User: The target is a bacterial HPt domain-containing protein: MRPSEYRQIIRDHLKSAYLLSDEKIDALLPGFLETLRSHLEDLEHVLNGSDMKAMNRRAGHTIKGALLNLGLKDLAAIALAIEKSCLDRKGRAEHAILVGKLKAEIEKII

The starting minibinder is: MKTIEENKKELKKLIKKYINDPKARKKLEKMLDDPDTLEILIIFAEDAIAAGNDYEKMRKKMLYAAKNYR

This is the structural model for those sequences.
């Protein structure tokens, strides 16, 4: 999906879900995107932690919620799959693919 | 200019005063703890004040947002 399409999806969602004007959305959006970037960084650090399963569940749930609040349902589905990943030997390969996919799409937005 | 904590305190008072539905209150409390949706709730309260203390409009907006929050 193209960067301009993501920005329009977010704007339409904030208007319909929260009844925000374009002016208010323009004021809020930089902060929302910075928060999203921060959640992505937290998710990327999961495999460096001592309690990877709990950290993955928390970070996955958090970024999924942020994506839903921006109206990014397809990306939130990837975050849900990440949240549900088993971090054993097989699950880590799938987890890495899903995180990489989600990161690539989010980078088009921020 | 109010701090984030001052805004949260004031919003908690407004939610307690104007929002009677326990499910909506629970959702709004979660929104207060999310930095992004906190800013949205601040806008609702500021708009109510700017409109001459139209807290019924704020209440309706808060109930609507609570239904749409994840």
């Amino acid at each position: 999906m193209r960067p301009s399409e993501y920005r329009q999806i977010i704007r339409d969602h904030l208007k319909s879900a929260y009844l925000l004007s374009d002016e208010k959305i323009d004021a809020l959006l930089p902060g929302f995107l910075e928060t999203l970037r921060s959640h992505l960084e937290d998710l990327e650090h999961v495999l460096n932690g001592s309690d990877m399963k709990a950290m993955n569940r928390r970070a996955g749930h958090t970024i999924k919620g942020a994506l839903l609040n921006l109206g990014l349902k397809d990306l939130a589905a990837i975050a849900l799959a990440i949240e549900k990943s088993c971090l054993d030997r097989k699950g880590r390969a799938e987890h890495a693919i899903l995180v990489g996919k989600l990161k690539a799409e989010i980078e088009k937005i921020i | 200019m109010k701090t984030i904590e001052e805004n949260k305190k004031e919003l908690k008072k407004l939610i307690k005063k104007y929002i009677n539905d326990p499910k909506a209150r629970k959702k709004l409390e979660k929104m207060l703890d999310d930095p992004d949706t906190l800013e949205i709730l601040i806008i609702f309260a500021e708009d109510a004040i700017a409109a001459g203390n139209d807290y019924e409009k704020m209440r309706k907006k808060m109930l609507y947002a609570a239904k749409n929050y994840r």

Reply: Every structure and effect on binding here is a computed prediction, presumably a reasonable guess, and none has been measured.

User: How does T37M/I43Y/Y64Q fare?

Reply: Binder Thr37 grazes target Tyr18 and Asn69, while binder Ile43 rests against target Lys24 and Leu28. Binder Tyr64 touches target Ala17 and Leu19 and hydrogen-bonds to the target's Ser16 backbone. The candidate outperforms the start in silico and becomes the reference, the design that further replacements build on. On the target, Met37 now presses against Tyr18 and Asn69, Tyr43 meets Leu20 and Lys24, and Gln64 keeps the Ser16 bond and Leu19 contact. Methionine's longer reach may help, but the replacements cannot be credited separately.

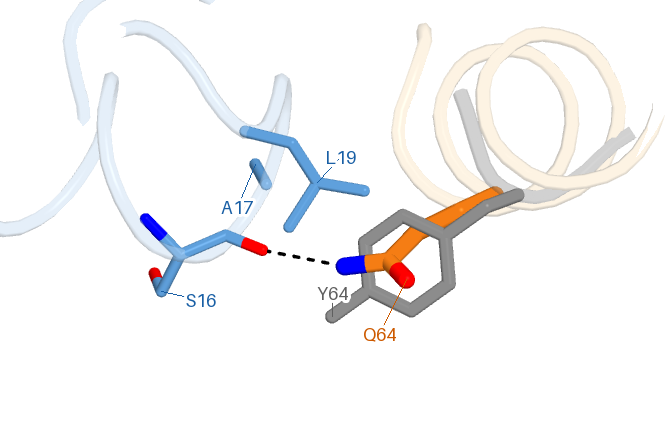
Y64Q near target Ser16, Ala17 and Leu19, with the old side chain gray, the new one orange and target residues blue. Here and below, any dashes link polar atoms that lie close in one sampled model; the description keeps to bonds found in a majority of the models.

User: What about A65L?

Reply: Binder Ala65 sits against target Tyr18. This candidate underperforms the reference by a wide margin in silico, and no reliable binding arrangement is predicted. The space beside that ring probably suits only a small side chain.

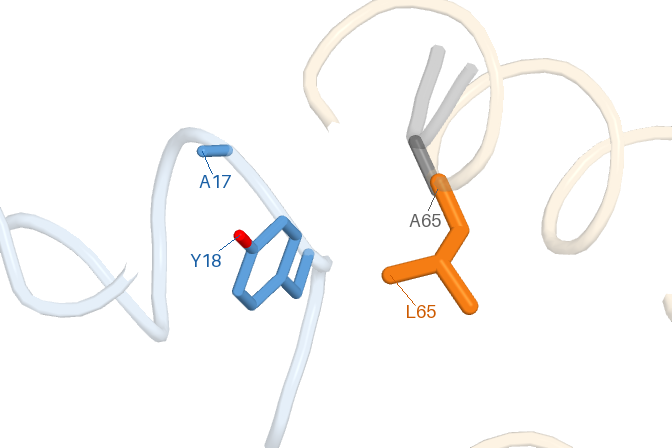
A65L beside target Ala17 and Tyr18.

User: And R70N?

Reply: Arg70, the binder's terminal residue, touches target Leu68 and forms a backbone hydrogen bond with target Asn69. The replacement outperforms in silico and is carried forward. Asn70 keeps both interactions, so the contacts do not explain the gain.

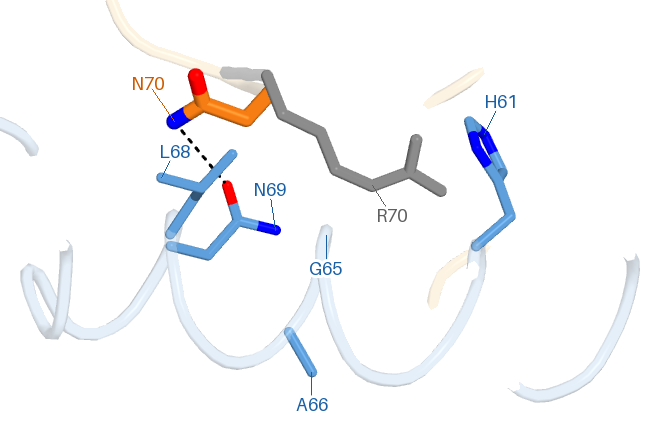
R70N near target His61, Gly65, Ala66, Leu68 and Asn69.

User: What does D36Y do?

Reply: Binder Asp36 lies against target Phe32 and Thr35, hydrogen-bonding to the latter. In silico, tyrosine underperforms. It bonds to the backbone of target Phe32 and Leu36 and spreads onto target Ala66, Asn69 and Leu70, but gives up the Thr35 bond. A compact polar fit may matter more here than broad coverage.

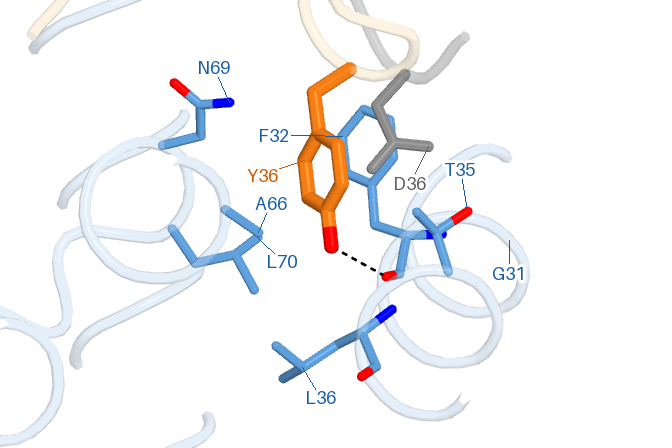
D36Y among target Gly31, Phe32, Thr35, Leu36, Ala66, Asn69 and Leu70.

User: How about Q64E?

Reply: Binder Gln64 bonds to the target's Ser16 backbone and touches its Leu19. The candidate underperforms in silico. Glu64 keeps the leucine contact but loses the bond, although binder Asn68 gains one to the target's Ala17 backbone. The likely problem is that charged glutamate cannot donate a hydrogen bond to a backbone carbonyl.

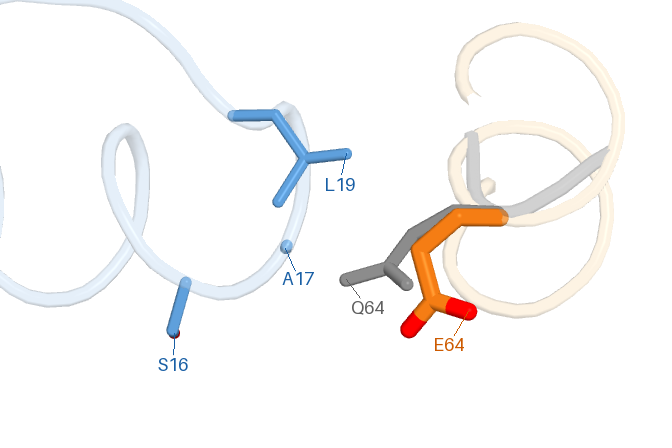
Q64E beside target Ser16, Ala17 and Leu19.

User: What happens with F44I/Q64V/A65E?

Reply: Binder Phe44 skims target Tyr18 and Leu20, Gln64 engages target Ser16 and Leu19, and Ala65 meets target Tyr18. The combination underperforms badly in silico, with no dependable placement on the target. Valine's side chain cannot hydrogen-bond, and glutamate brings bulk and charge beside the tyrosine ring. Either could contribute, as could the change at 44.

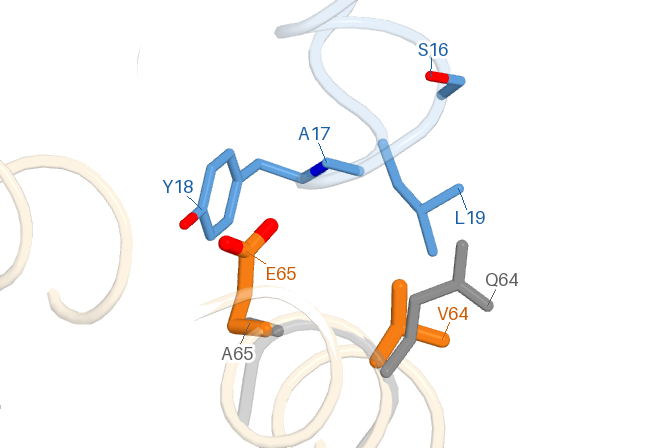
Q64V and A65E overlaid on the reference pose, near target Ser16, Ala17, Tyr18 and Leu19.

User: And with I40R/Y43A/A65L?

Reply: Binder Ile40 nestles among target Tyr18, Leu20 and Phe32. Tyr43 touches target Leu20 and Lys24, and Ala65 touches target Tyr18. In silico this candidate greatly underperforms, and its position on the target is uncertain. Arginine seems ill suited to that hydrophobic patch, but A65L alone causes a large drop, so the cost of the other replacements is unknown.

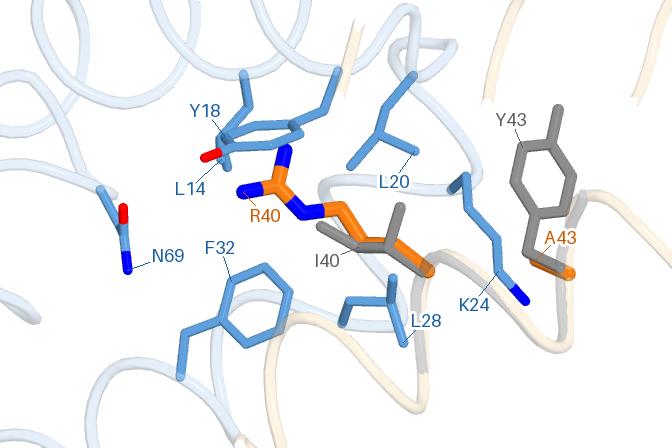
I40R and Y43A overlaid on the reference pose, with target residues including Tyr18, Leu20, Lys24, Leu28 and Phe32.

User: How does Y43A/K61F/N70H compare?

Reply: Binder Tyr43 contacts target Leu20 and Lys24, Lys61 lies along target Leu19, and Asn70 engages target Leu68 and Asn69. The candidate underperforms in silico. Ala43 no longer reaches target Leu20, Phe61 adds target Tyr18, and His70 preserves the terminal contacts. Among other shifts, binder Met37 leaves target Tyr18 and binder Gln64 leaves target Leu19. The lost hydrophobic packing may outweigh the additions.

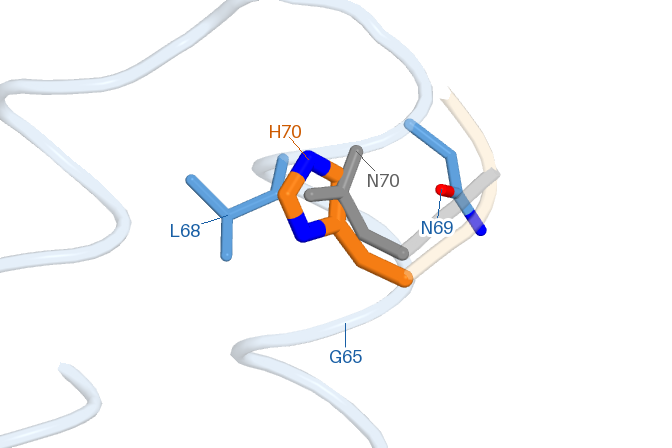
N70H near target Gly65, Leu68 and Asn69.

User: What about Y69F?

Reply: Binder Tyr69 leans on target Asn69. The candidate roughly ties with the reference in silico, so tyrosine stays. Phe69 makes the same contact, suggesting that the hydroxyl contributes little.

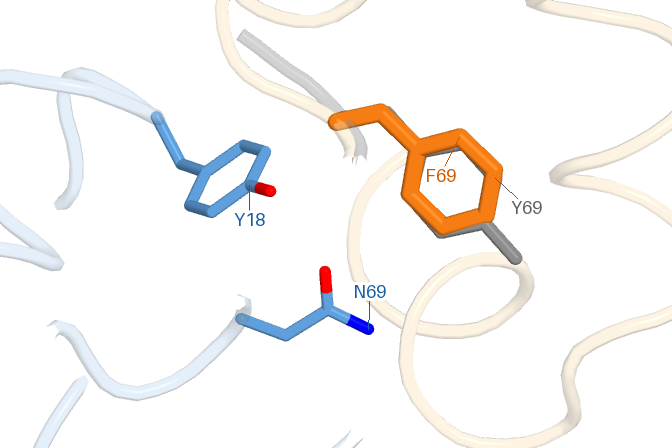
Y69F beside target Tyr18 and Asn69.

User: And Y43F/Q64R?

Reply: Binder Tyr43 rests on target Leu20 and Lys24, while Gln64 bonds to target Ser16 and touches target Leu19. This pair underperforms in silico. Both new residues retain those contacts, but binder Lys61 loses target Leu19. Arg64 might repel that nearby lysine, though its effect cannot be separated from that of Phe43.

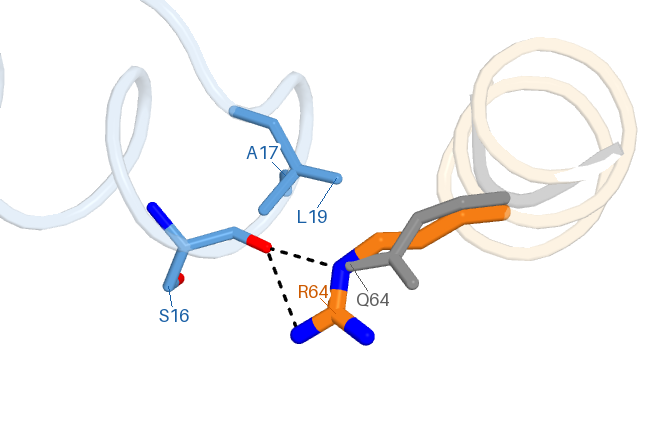
Q64R near target Ser16, Ala17 and Leu19.

User: What comes of E29L/Q64Y/A66I?

Reply: Binder Glu29 and Ala66 have no consistent target contact, whereas Gln64 engages target Ser16 and Leu19. The candidate underperforms sharply in silico. Tyr64 keeps those interactions and adds target Ala17, binder Asn68 bonds to that alanine's backbone, and binder Lys61 loses target Leu19. These contacts hardly explain so large a drop. Leu29 and Ile66 stay off the interface but might disturb the binder's own fold.

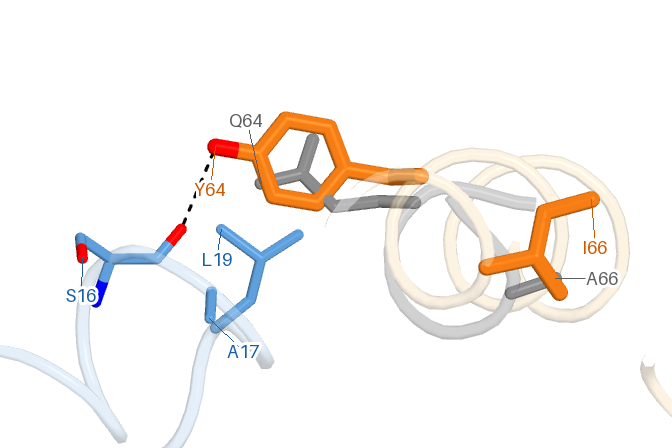
Q64Y and A66I with target Ser16, Ala17 and Leu19.

User: How about E39W/A65E?

Reply: Binder Glu39 touches target Leu28, and Ala65 touches target Tyr18. In silico the pair underperforms heavily, yielding no trustworthy complex. Crowding at position 65 is again plausible, although the bulky tryptophan may share the blame.

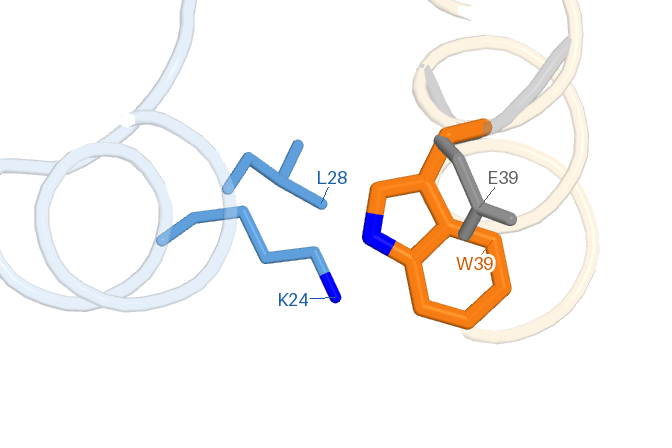
E39W overlaid on the reference pose, beside target Lys24 and Leu28.

User: What does F44Y do?

Reply: Binder Phe44 only brushes target Tyr18 and Leu20. Tyrosine outperforms it in silico, and this candidate becomes the reference. Tyr44 hydrogen-bonds to the backbone of target Tyr18, so the added hydroxyl probably turns a loosely placed ring into a specific anchor.

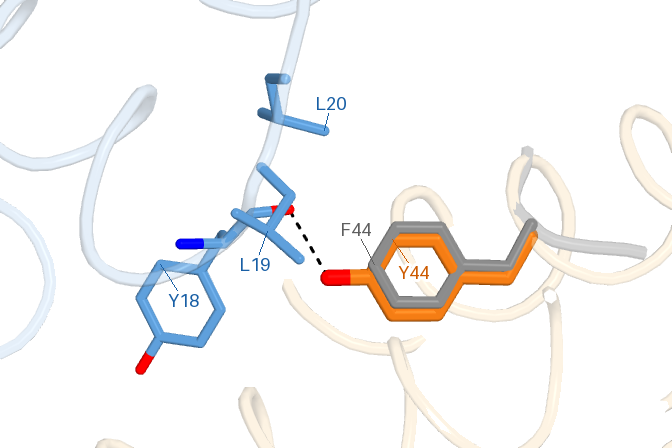
F44Y near target Tyr18, Leu19 and Leu20.

User: And D36N/K61Y?

Reply: Binder Asp36 contacts target Phe32 and Thr35, bonding to the threonine, and Lys61 touches target Leu19. Together the replacements underperform in silico. Asn36 keeps the bond and the phenylalanine contact but no longer packs against the threonine, while Tyr61 still meets the leucine. That lost packing, or the removal of either charge, could be responsible.

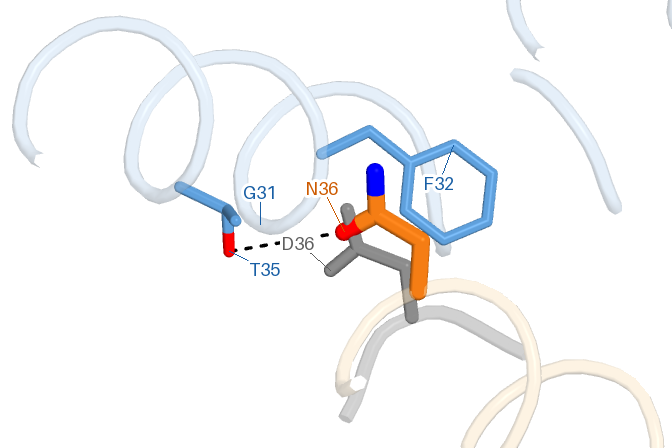
D36N beside target Gly31, Phe32 and Thr35.

User: How does N68W/Y69H fare?

Reply: Binder Asn68 touches target Ala17 and makes a backbone hydrogen bond with target Tyr18. Binder Tyr69 contacts target Asn69. The candidate underperforms severely in silico, and no convincing docked arrangement emerges. Tryptophan may be too large for this spot, but histidine's part is unresolved.

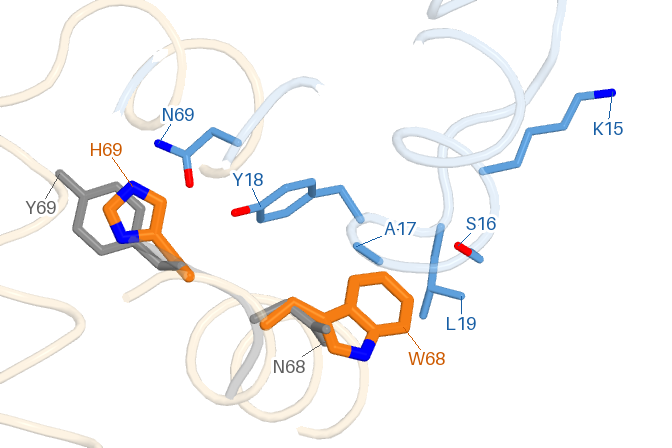
N68W and Y69H overlaid on the reference pose, near target Lys15 through Leu19 and Asn69.

User: What about Y44W/N68E?

Reply: Binder Tyr44 bonds to the target's Tyr18 backbone, and Asn68 engages target Ala17 and Tyr18. In silico, this pair underperforms by a large margin. The binder is modelled in a different pose, with Trp44 bonding to target Asp74 and touching target Ala77. Glu68 meets target Leu98 and forms a salt bridge with target Lys101. Losing the bonds around target Tyr18 may make the original site less favorable.

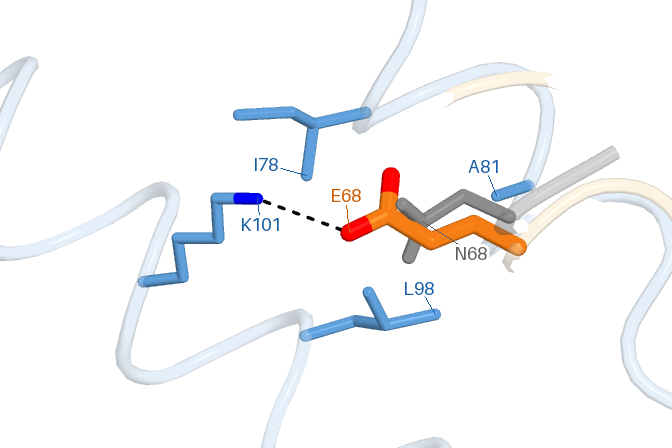
N68E with the reference binder overlaid on the candidate's pose, near target Ile78, Ala81, Leu98 and Lys101.

User: And E39K/Y43I?

Reply: Binder Glu39 touches target Leu28, while Tyr43 touches target Leu20 and Lys24. The candidate outperforms in silico and takes over as the reference. Lys39 keeps its leucine contact, and Ile43, the starting residue, spans target Leu20, Lys24 and Leu28. Binder Met31 gains target Tyr18, and binder Asp34 bonds to target Asn69. Meanwhile, binder Asn68 and Asn70 lose their backbone bonds, and Tyr69 leaves target Asn69. Isoleucine may fit better between the leucines, though the charge reversal at 39 could also matter.

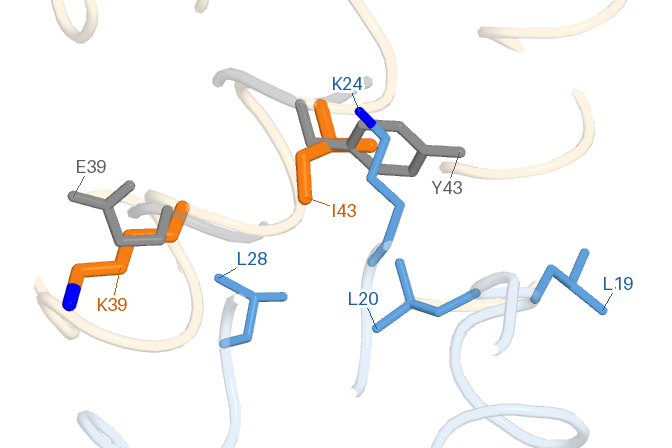
Y43I and E39K near target Leu19, Leu20, Lys24 and Leu28.

User: What happens with Y44R/K61Q/N70E?

Reply: Binder Tyr44 bonds to the target's Tyr18 backbone, Lys61 contacts target Leu19, and Asn70 contacts target Leu68. The combination greatly underperforms in silico. Arg44 keeps the bond and lies against target Tyr18 and Leu19, but Gln61 disengages and Glu70 only grazes its leucine. Binder Ile43 and Gln64 also lose target Leu20 and Leu19, respectively. New hydrogen bonds from binder Gln64 and Asn68 apparently cannot offset the poorer coverage of these leucines.

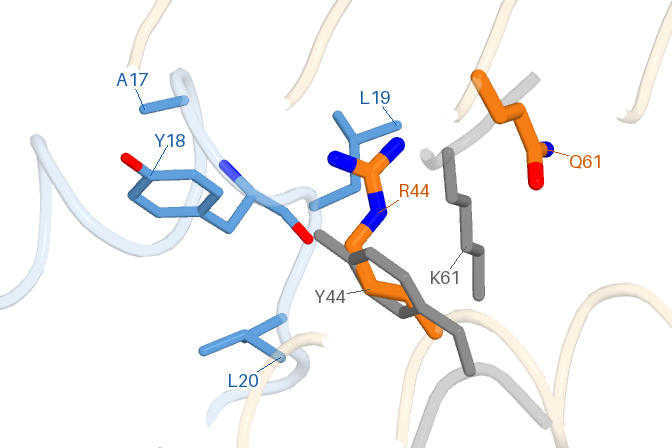
Y44R and K61Q beside target Ala17, Tyr18, Leu19 and Leu20.

User: How about M37V/A65M?

Reply: Binder Met37 presses on target Tyr18 and Asn69, and Ala65 meets the same tyrosine. In silico the candidate underperforms steeply. Met65 still touches the ring, but Val37 makes no lasting contact. Binder Met31, Asp34 and Ile43 lose target Tyr18, Asn69 and Leu20, respectively, while the binder's tail regains target Asn69. Valine is probably too short, and the larger residue at 65 may shift the helices.

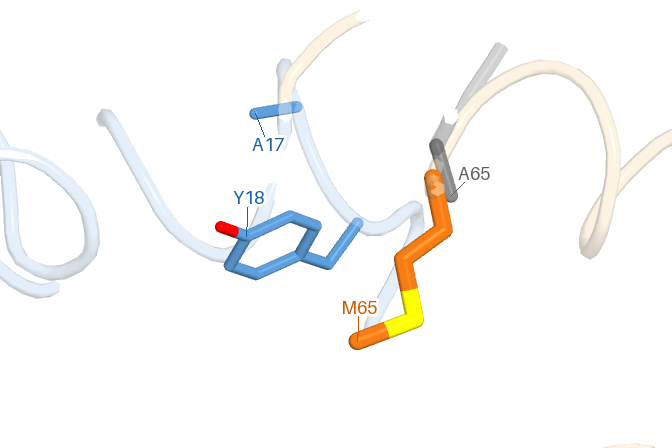
A65M near target Ala17 and Tyr18.

User: Which design ranks highest overall?

Reply: The reference reached with E39K/Y43I ranks highest: MKTIEENKKELKKLIKKYINDPKARKKLEKMLDDPDMLKILIIYAEDAIAAGNDYEKMRKKMLQAAKNYN

It differs from the start by T37M/E39K/F44Y/Y64Q/R70N and far outperforms it in silico, with a confidently predicted interface.

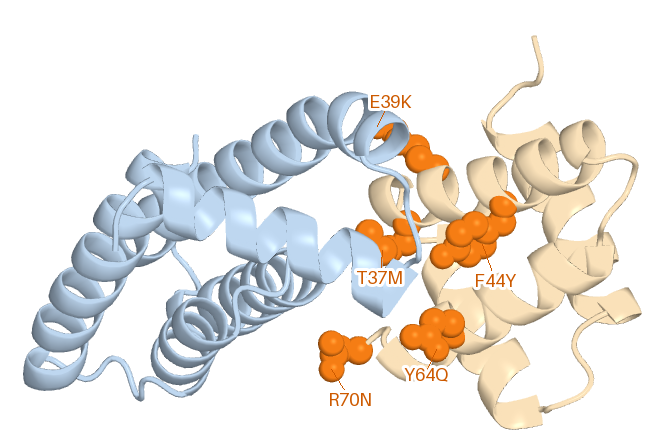
The whole final complex, with the target pale blue, the binder pale orange and side chains that differ from the start as orange spheres.

User: What does this target want from a binder?

Reply: The predictions favor close hydrophobic coverage of target Tyr18, Leu19, Leu20, Leu28 and Phe32. Binder Met31, Met37, Ile40 and the small Ala65 surround the tyrosine. Ile40 also reaches the phenylalanine and joins binder Ile43, Lys39 and Lys61 on the leucines. Several of these preferences rest only on modelled contacts or combined replacements.

Around that patch, they favor well-placed hydrogen bonds: binder Tyr44 to the target's Tyr18 backbone, a neutral donor such as Gln64 to its Ser16 backbone, and compact Asp36 to its Thr35. Binder Asp34 adds a bond to target Asn69. In the binder's tail, asparagine is preferred to arginine at 70, while tyrosine and phenylalanine serve about equally at 69.

The predictions argue against enlarging binder Ala65, or placing tyrosine at 36 or glutamate at 64. Less directly, they caution against shortening Met37, cutting position 43 down to alanine, or replacing Tyr44, Lys61 or Asn68. Extra contacts alone do not ensure better predicted binding, especially when they come at the expense of existing packing or hydrogen bonds.